Q: The target is a DUF1364 domain-containing protein from Gammaproteobacteria: MRATRPKSSRIRQSARGMECQVRVPGVCNRDPDTVVLAHLNGAGVGMKNPDWQAAYACSACHSWLDGGYTQTVTRHYRDLLHLEGVIRSQPLMVDEGLIVIKGAA

The starting nanobody, numbered sequentially like the target, is: QVQLVESGGGLVQAGGSLRLSCAASGFTKSINAMAWFRRAPGKEREFVAAILMLIIMTFYTDSVKGRFTISRDHAKNTVSLQMNSLRPEDTAVYYCAAFILKKRSNEINIYWGQGTRVTVSA

Computed backbone of the complex, before any changes:
Amino acid sequence: MRATRPKSSRIRQSARGMECQVRVPGVCNRDPDTVVLAHLNGAGVGMKNPDWQAAYACSACHSWLDGGYTQTVTRHYRDLLHLEGVIRSQPLMVDEGLIVIKGAA
Amino acid sequence: QVQLVESGGGLVQAGGSLRLSCAASGFTKSINAMAWFRRAPGKEREFVAAILMLIIMTFYTDSVKGRFTISRDHAKNTVSLQMNSLRPEDTAVYYCAAFILKKRSNEINIYWGQGTRVTVSA
């Protein structure tokens, strides 16, 4: 499958108002007005992490990913929840027309 | 019955290469992502690399960027991890994981393989 490369500012602007997709139990504030992009590490040598490879995360979950998790859980669990957030966010970006998949059924 | 089977582990000298494979079978639903995690002796399991299937995208932890490459063979339902320029700190059991998103509930089921051992000698 192949995707078009969207404008970073459109995806970044789309985040406010989306439901949080990281949804850390006991942490997530479920406030769509605070949702921003939470990027995973880069996609390879010489590649930057584009906004379309990020998770929609509310302010509380974003802060948790950035370090708050160390008070309660392991890095392994943190990494799983971040990746899950990215997996949930990508179809939403497609549904909103921010990423177009040519040839996908 | 869903199953993930890793292969390709072994002993290798520092600077060498290995290619790990993960064969997925028994899945009736599309896999949304596959990933490699590793657990070094005395350490917690950590993320290594992932590949998303809806839009092919790859992600790597910082310590392996430029050395490891995750790829898929869609026809074989296999994900591979090419590991180059191996270092002793890459010594770990490497686990394959598959992620399936249930769209209605927005929940993710994670399936894990049994792991394959990689040892990098100095």
């Amino acid at each position: 499958m192949r995707a078009t490369r969207p404008k970073s500012s459109r995806i970044r602007q789309s985040a406010r108002g989306m439901e949080c997709q990281v949804r850390v139990p006991g942490v997530c504030n479920r406030d769509p007005d605070t949702v921003v992009l939470a990027h995973l590490n880069g996609a390879g040598v010489g590649m930057k992490n584009p906004d379309w490879q990020a998770a929609y995360a509310c302010s509380a979950c974003h802060s948790w990913l950035d370090g708050g998790y160390t008070q309660t859980v392991t890095r392994h669990y943190r990494d799983l929840l971040h990746l899950e957030g990215v997996i949930r966010s990508q179809p939403l970006m497609v549904d909103e027309g921010l990423i177009v998949i040519k040839g996908a059924a | 019955q869903v199953q993930l089977v890793e292969s390709g582990g072994g002993l290798v000298q520092a600077g060498g290469s290995l290619r790990l494979s993960c064969a997925a079978s028994g899945f009736t639903k599309s896999i949304n992502a596959m990933a490699w995690f590793r657990r070094a002796p005395g350490k917690e399991r950590e993320f290594v690399a992932a590949i998303l299937m809806l839009i092919i995208m790859t992600f790597y932890t910082d310590s392996v960027k430029g050395r490891f490459t995750i790829s898929r063979d869609h026809a074989k339902n296999t994900v591979s991890l090419q590991m180059n320029s191996l270092r002793p700190e890459d010594t770990a059991v490497y686990y394959c994981a598959a992620f399936i998103l249930k769209k209605r509930s927005n929940e993710i089921n994670i399936y894990w393989g049994q792991g394959t051992r990689v040892t990098v000698s100095a």

A: All structures, and all judgments of whether a replacement helps, harms or preserves binding, are computed rather than measured.

Q: What happens with Phe99 to Lys, in the binder's CDR3?

A: It is predicted to impair binding. The phenyl ring lies against Leu80, Leu83, Glu84 and Ile87 on a target helix. Lysine keeps Ile87 and forms a salt bridge with Glu84, but loses both leucines, and the binder shifts. The charge pair apparently cannot make up for the lost hydrophobic packing.

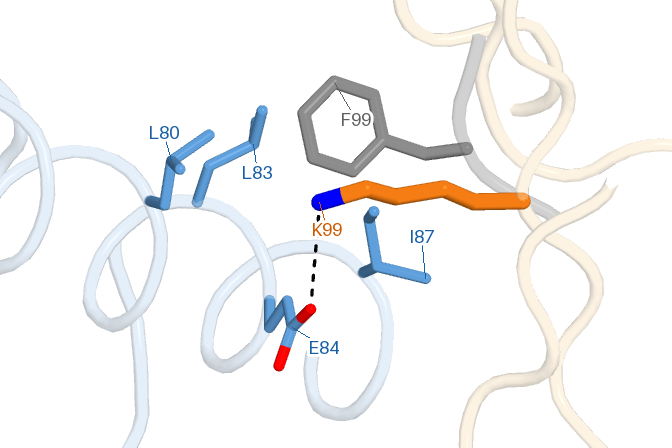
Phe99 to Lys is shown with the old side chain gray, the new one orange, and target Leu80, Leu83, Glu84 and Ile87 blue. Only one of the repeated predictions is pictured each time, with dashes for its possible hydrogen bonds; some don't hold up in repeat predictions, and the text doesn't count them.

Q: How about Phe99 to Leu with Lys103 to Ser, also in CDR3?

A: This variant is expected to be a much weaker binder. Leucine retains target Leu83 and Ile87 but misses Leu80 and Glu84, while serine gives up a faint contact with target Pro91. Reduced coverage of the helix is a plausible cause, though either replacement could contribute.

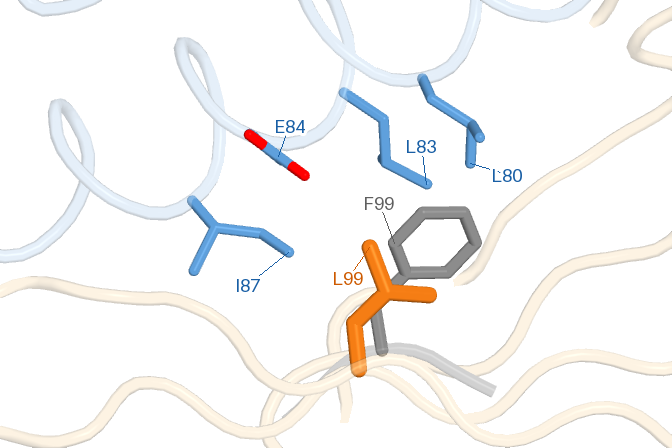
Phe99 to Leu is shown beside target Leu80, Leu83, Glu84 and Ile87.

Q: And Asn32 to Phe in CDR1, with Phe99 to Ile and Ile110 to Asn in CDR3?

A: Together they are predicted to destabilize the complex severely. Originally, Asn32 and Phe99 both meet target Ile87, and Ile110 grazes target Leu80 and Glu84. The variant cannot be placed reliably on the target, so its contacts are unknown.

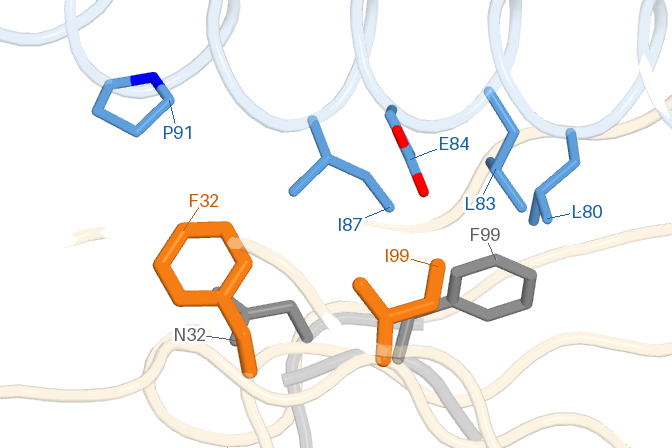
Phe99 to Ile and Asn32 to Phe appear with target Leu80, Leu83, Glu84, Ile87 and Pro91.

Q: What does Ala33 to Arg do in CDR1?

A: The modelled interaction gets far weaker. Alanine's methyl group sits against target Ile87, and with arginine no dependable arrangement emerges. A long, charged side chain probably fits poorly against this hydrophobic surface.

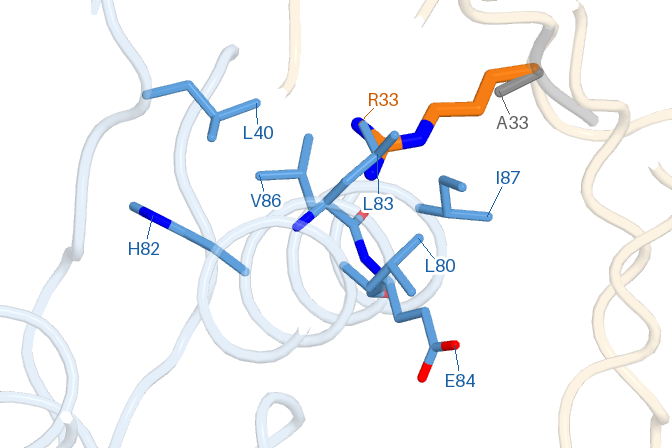
Ala33 to Arg is laid onto the earlier design's pose, near target Leu83, Glu84 and Ile87.

Q: What about Leu52 to Ile, in CDR2?

A: That is predicted to be neutral. Leucine rests against target Gln90, whereas isoleucine only brushes Leu83, Ile87 and Gln90. The exact branching seems unimportant, and the starting sequence remains the best design so far.

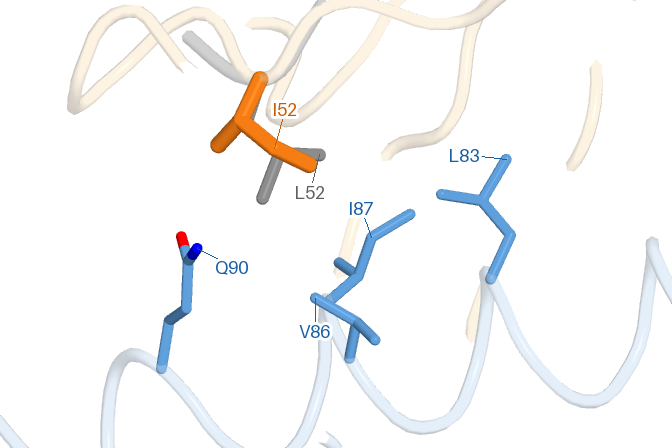
Leu52 to Ile is shown with target Leu83, Val86, Ile87 and Gln90.

Q: Suppose Ala33 to Trp and Phe99 to Trp come with Met53 to Asp in CDR2?

A: The combination is predicted to be strongly deleterious. Ala33 and Phe99 share target Ile87, while Met53 hardly reaches target Met1. Two bulky indoles might overcrowd the helix face, but there is no trustworthy model of this complex to confirm it.

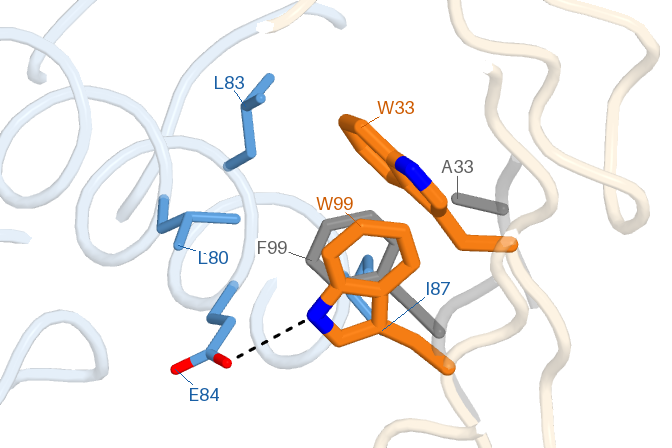
Phe99 to Trp and Ala33 to Trp appear beside target Leu80, Leu83, Glu84 and Ile87.

Q: How does Leu52 to Thr fare?

A: Predicted binding is essentially unchanged, and leucine stays. Threonine trades packing against target Gln90 for a hydrogen bond to it, and binder Leu54 gains contact with target Gln90 and Val94. Glutamine offers both methylenes and a polar amide, which may explain why either partner is tolerated.

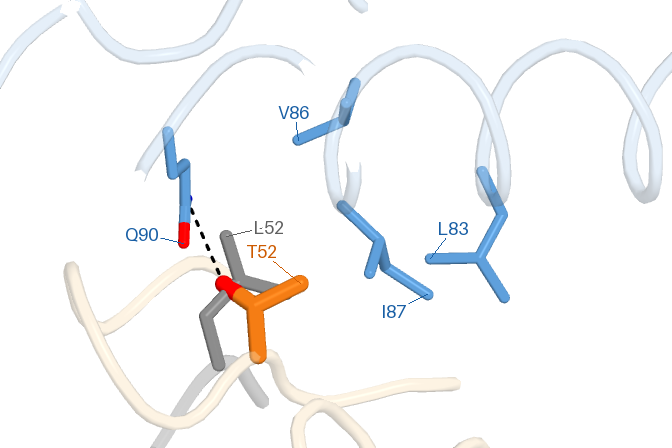
Leu52 to Thr is shown with target Leu83, Val86, Ile87 and Gln90.

Q: What comes of Ile55 to Val in CDR2, with Lys103 to Arg and Asn106 to Gly in CDR3?

A: They are predicted to improve binding, and all three carry forward in the best design so far. Valine loses target Ala3 but keeps Gln90, Ile99 and Ile101, adding a backbone hydrogen bond to Gln90. Where lysine only skimmed target Pro91, arginine lies against it and forms a salt bridge with Asp95. Glycine drops asparagine's contacts with target Gln21 and Arg23 but retains the backbone hydrogen bond to Arg88, and binder Ser105 takes over the one to Arg23. The new salt bridge may help, but no replacement is tested alone.

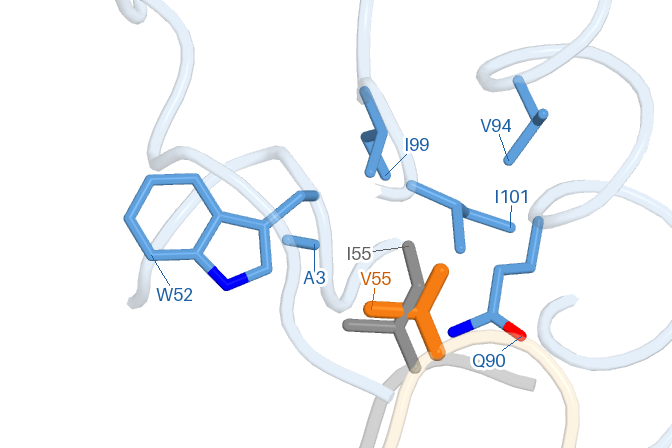
Ile55 to Val appears among target Ala3, Trp52, Gln90, Val94, Ile99 and Ile101.

Q: On that background, what does Ala33 to Lys do?

A: A much weaker binder is expected. Alanine's close fit against target Ile87 gives way to a complex with no reliable geometry. As with arginine, length, charge or both are probably at fault.

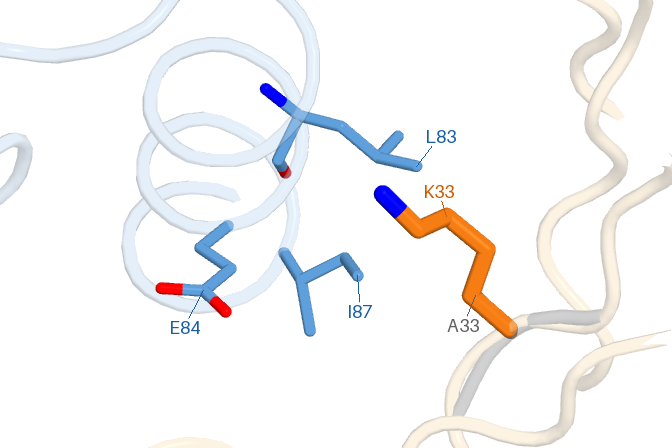
Ala33 to Lys is laid onto the earlier design's pose, beside target Leu83, Glu84 and Ile87.

Q: And Ile110 to Thr?

A: The modelled interaction stays about as strong, and the replacement is not kept. Isoleucine contacts target Leu80 in this background, while threonine only grazes Glu84. That hydrophobic contact appears dispensable.

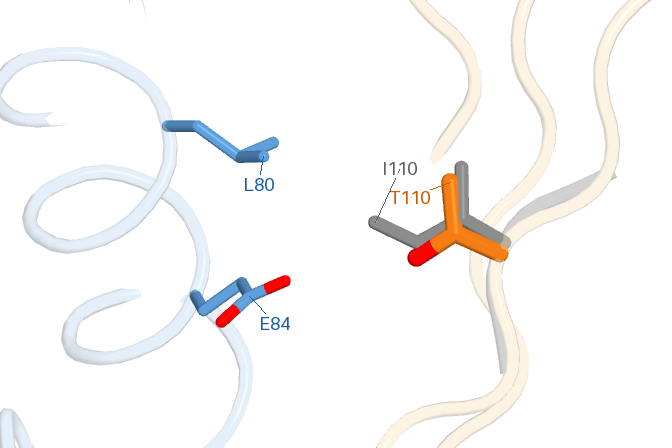
Ile110 to Thr is shown with target Leu80 and Glu84.

Q: What about Phe59 to Tyr in CDR2, plus Ile108 to Tyr in CDR3?

A: The pair is predicted to impair binding greatly. Position 59 keeps target Leu40 but loses Gln53 and Val86, and position 108 keeps target Glu84 and Arg88 but loses Ile87. Binder Val55 also loses its hydrogen bond. The larger, more polar side chains may disturb the fit along the helix, though their effects cannot be separated.

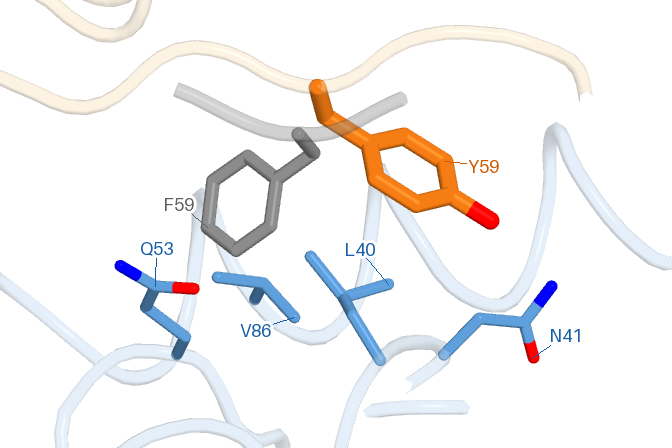
Phe59 to Tyr appears with target Leu40, Asn41, Gln53 and Val86.

Q: What is the effect of Ser105 to Tyr, in CDR3?

A: It is predicted to destabilize the complex. Tyrosine preserves the backbone hydrogen bond to target Arg23 and adds packing against Leu92. However, binder Arg103 loses both target Pro91 and the salt bridge with Asp95, so the new contact seems to cost more than it brings.

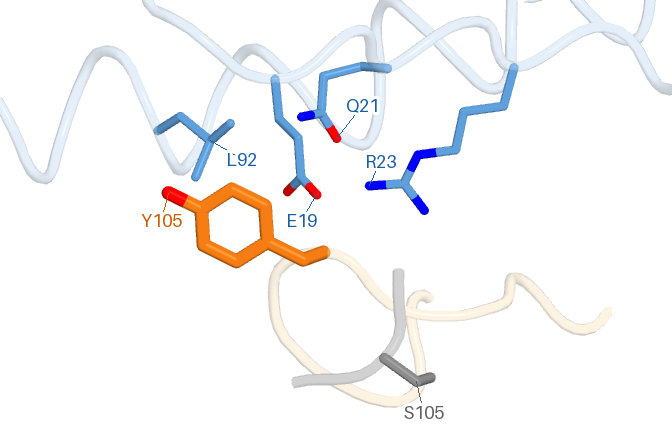
Ser105 to Tyr is shown with the old binder laid onto the new pose, near target Glu19, Gln21, Arg23 and Leu92.

Q: How do Ala50 to Ser and Leu54 to Trp in CDR2 fare with Arg103 to Thr?

A: The modelled interaction gets weaker. Serine barely reaches target Leu83, where alanine sat closely, and threonine loses arginine's contacts with target Pro91 and Asp95. Tryptophan keeps target Pro91 and adds Ile101, but neighboring binder Val55 lets go of target Gln90. The losses plausibly outweigh the extra aromatic surface.

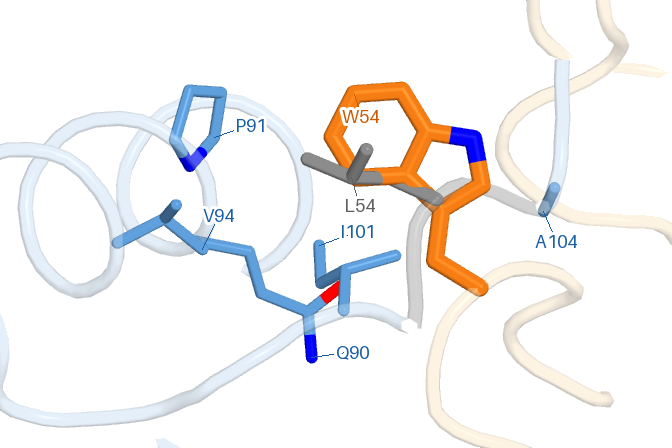
Leu54 to Trp appears beside target Gln90, Pro91, Val94 and Ile101.

Q: What does Met57 to Phe do in CDR2?

A: It is predicted to be beneficial, and it joins the best design so far. Methionine touches target Trp52 and Gln53, whereas phenylalanine spans Leu40, Gln53 and Val86. Binder Phe59 cedes the latter two, and binder Leu54 gains target Gln90 and Val94. A rigid ring probably fills this largely hydrophobic patch between loops and helix better than a flexible chain.

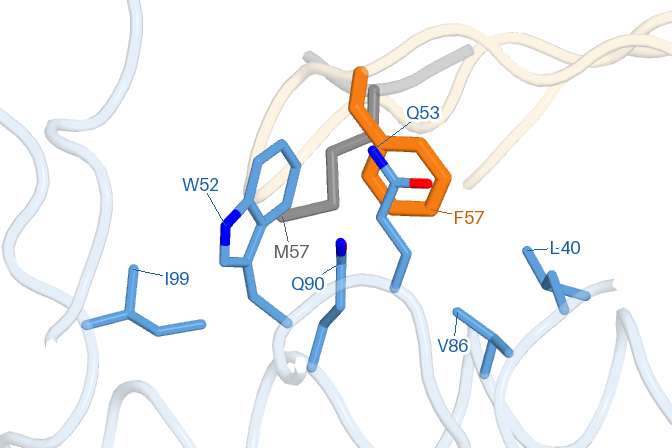
Met57 to Phe is shown with target Leu40, Trp52, Gln53 and Val86.

Q: And Leu52 to Ala with Leu54 to Tyr?

A: This variant is expected to be a weaker binder. Leu52 now contacts target Val86, Ile87 and Gln90, and alanine holds none of them. Tyrosine keeps Leu54's contacts with target Gln90, Pro91 and Val94 and adds Ile101. Since isoleucine and threonine are tolerated at 52 in the starting design, alanine may simply be too short, though tyrosine could share the blame.

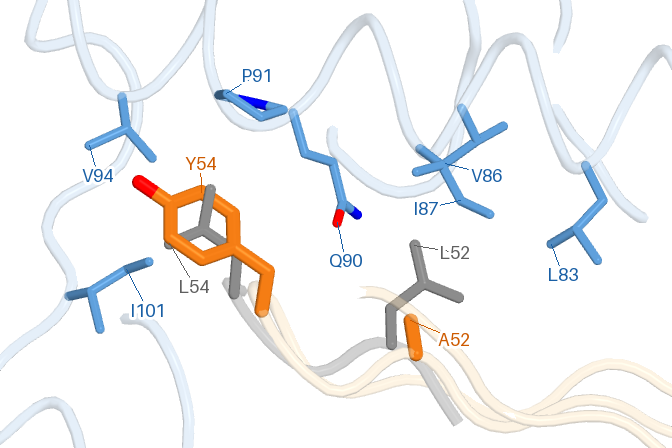
Leu54 to Tyr and Leu52 to Ala appear with target Val86, Ile87, Gln90, Pro91, Val94 and Ile101.

Q: What about Met34 to Trp in CDR1, together with Phe59 to Tyr?

A: The pair is predicted to stabilize the complex, and both are kept. Neither residue at 34 has a lasting target contact, and both rings at 59 meet target Leu40 and Asn41, so the contacts do not explain the gain. Tyr59 is evidently acceptable here, with Phe57 present and Ile108 intact, unlike in its earlier combination.

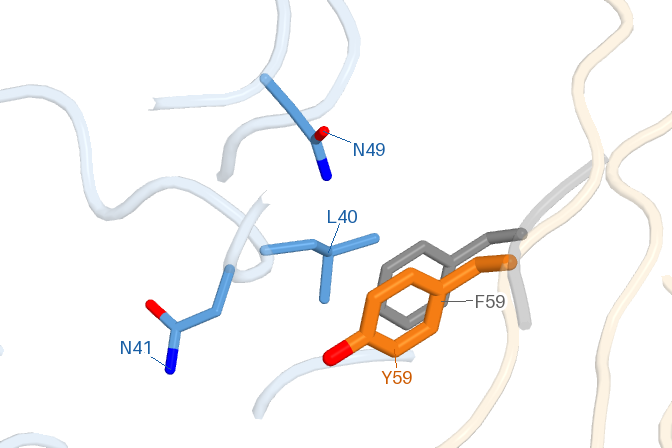
Phe59 to Tyr is shown beside target Leu40, Asn41 and Asn49.

Q: Which design is best overall?

A: It combines Met34 to Trp, Ile55 to Val, Met57 to Phe, Phe59 to Tyr, Lys103 to Arg and Asn106 to Gly, and is expected to be a far stronger binder than the start, with a confidently modelled interface.

Its sequence is: QVQLVESGGGLVQAGGSLRLSCAASGFTKSINAWAWFRRAPGKEREFVAAILMLVIFTYYTDSVKGRFTISRDHAKNTVSLQMNSLRPEDTAVYYCAAFILKRRSGEINIYWGQGTRVTVSA

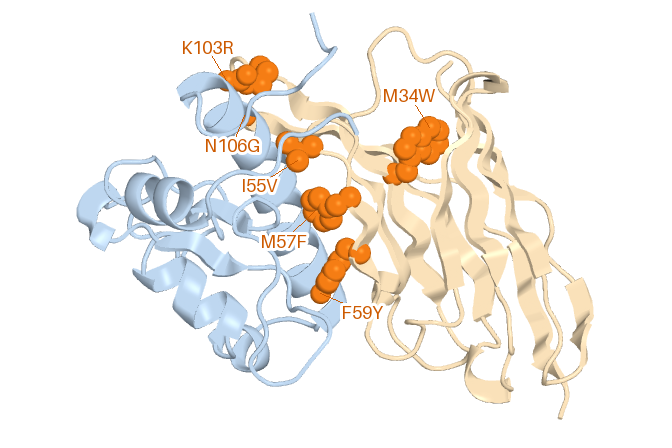
The whole final complex has the target pale blue and the binder pale orange, with side chains that differ from the start as orange spheres.

Q: What does this target want from a binder?

A: The predictions favor close hydrophobic coverage of target Leu80, Leu83 and Ile87, supplied by binder Phe99, aliphatic Ile108 and small alanines at 33 and 50. They also favor phenylalanine at binder 57, against target Leu40, Gln53 and Val86, with another aromatic at 59 beside it.

Further along the helix, the preferred design sets medium-sized aliphatic residues at binder 52, 54 and 55 around target Gln90. Binder Arg103 pairs with target Asp95, and the backbone at binder 106 bonds to target Arg88, although support for these comes from combined replacements. Binder 52 and 110 each tolerate threonine.

The predictions disfavor long, charged residues at binder 33, and every variant that gives up Phe99. They also caution against bulky additions, such as tyrosine at binder 105, that gain a contact while their neighbors lose established ones.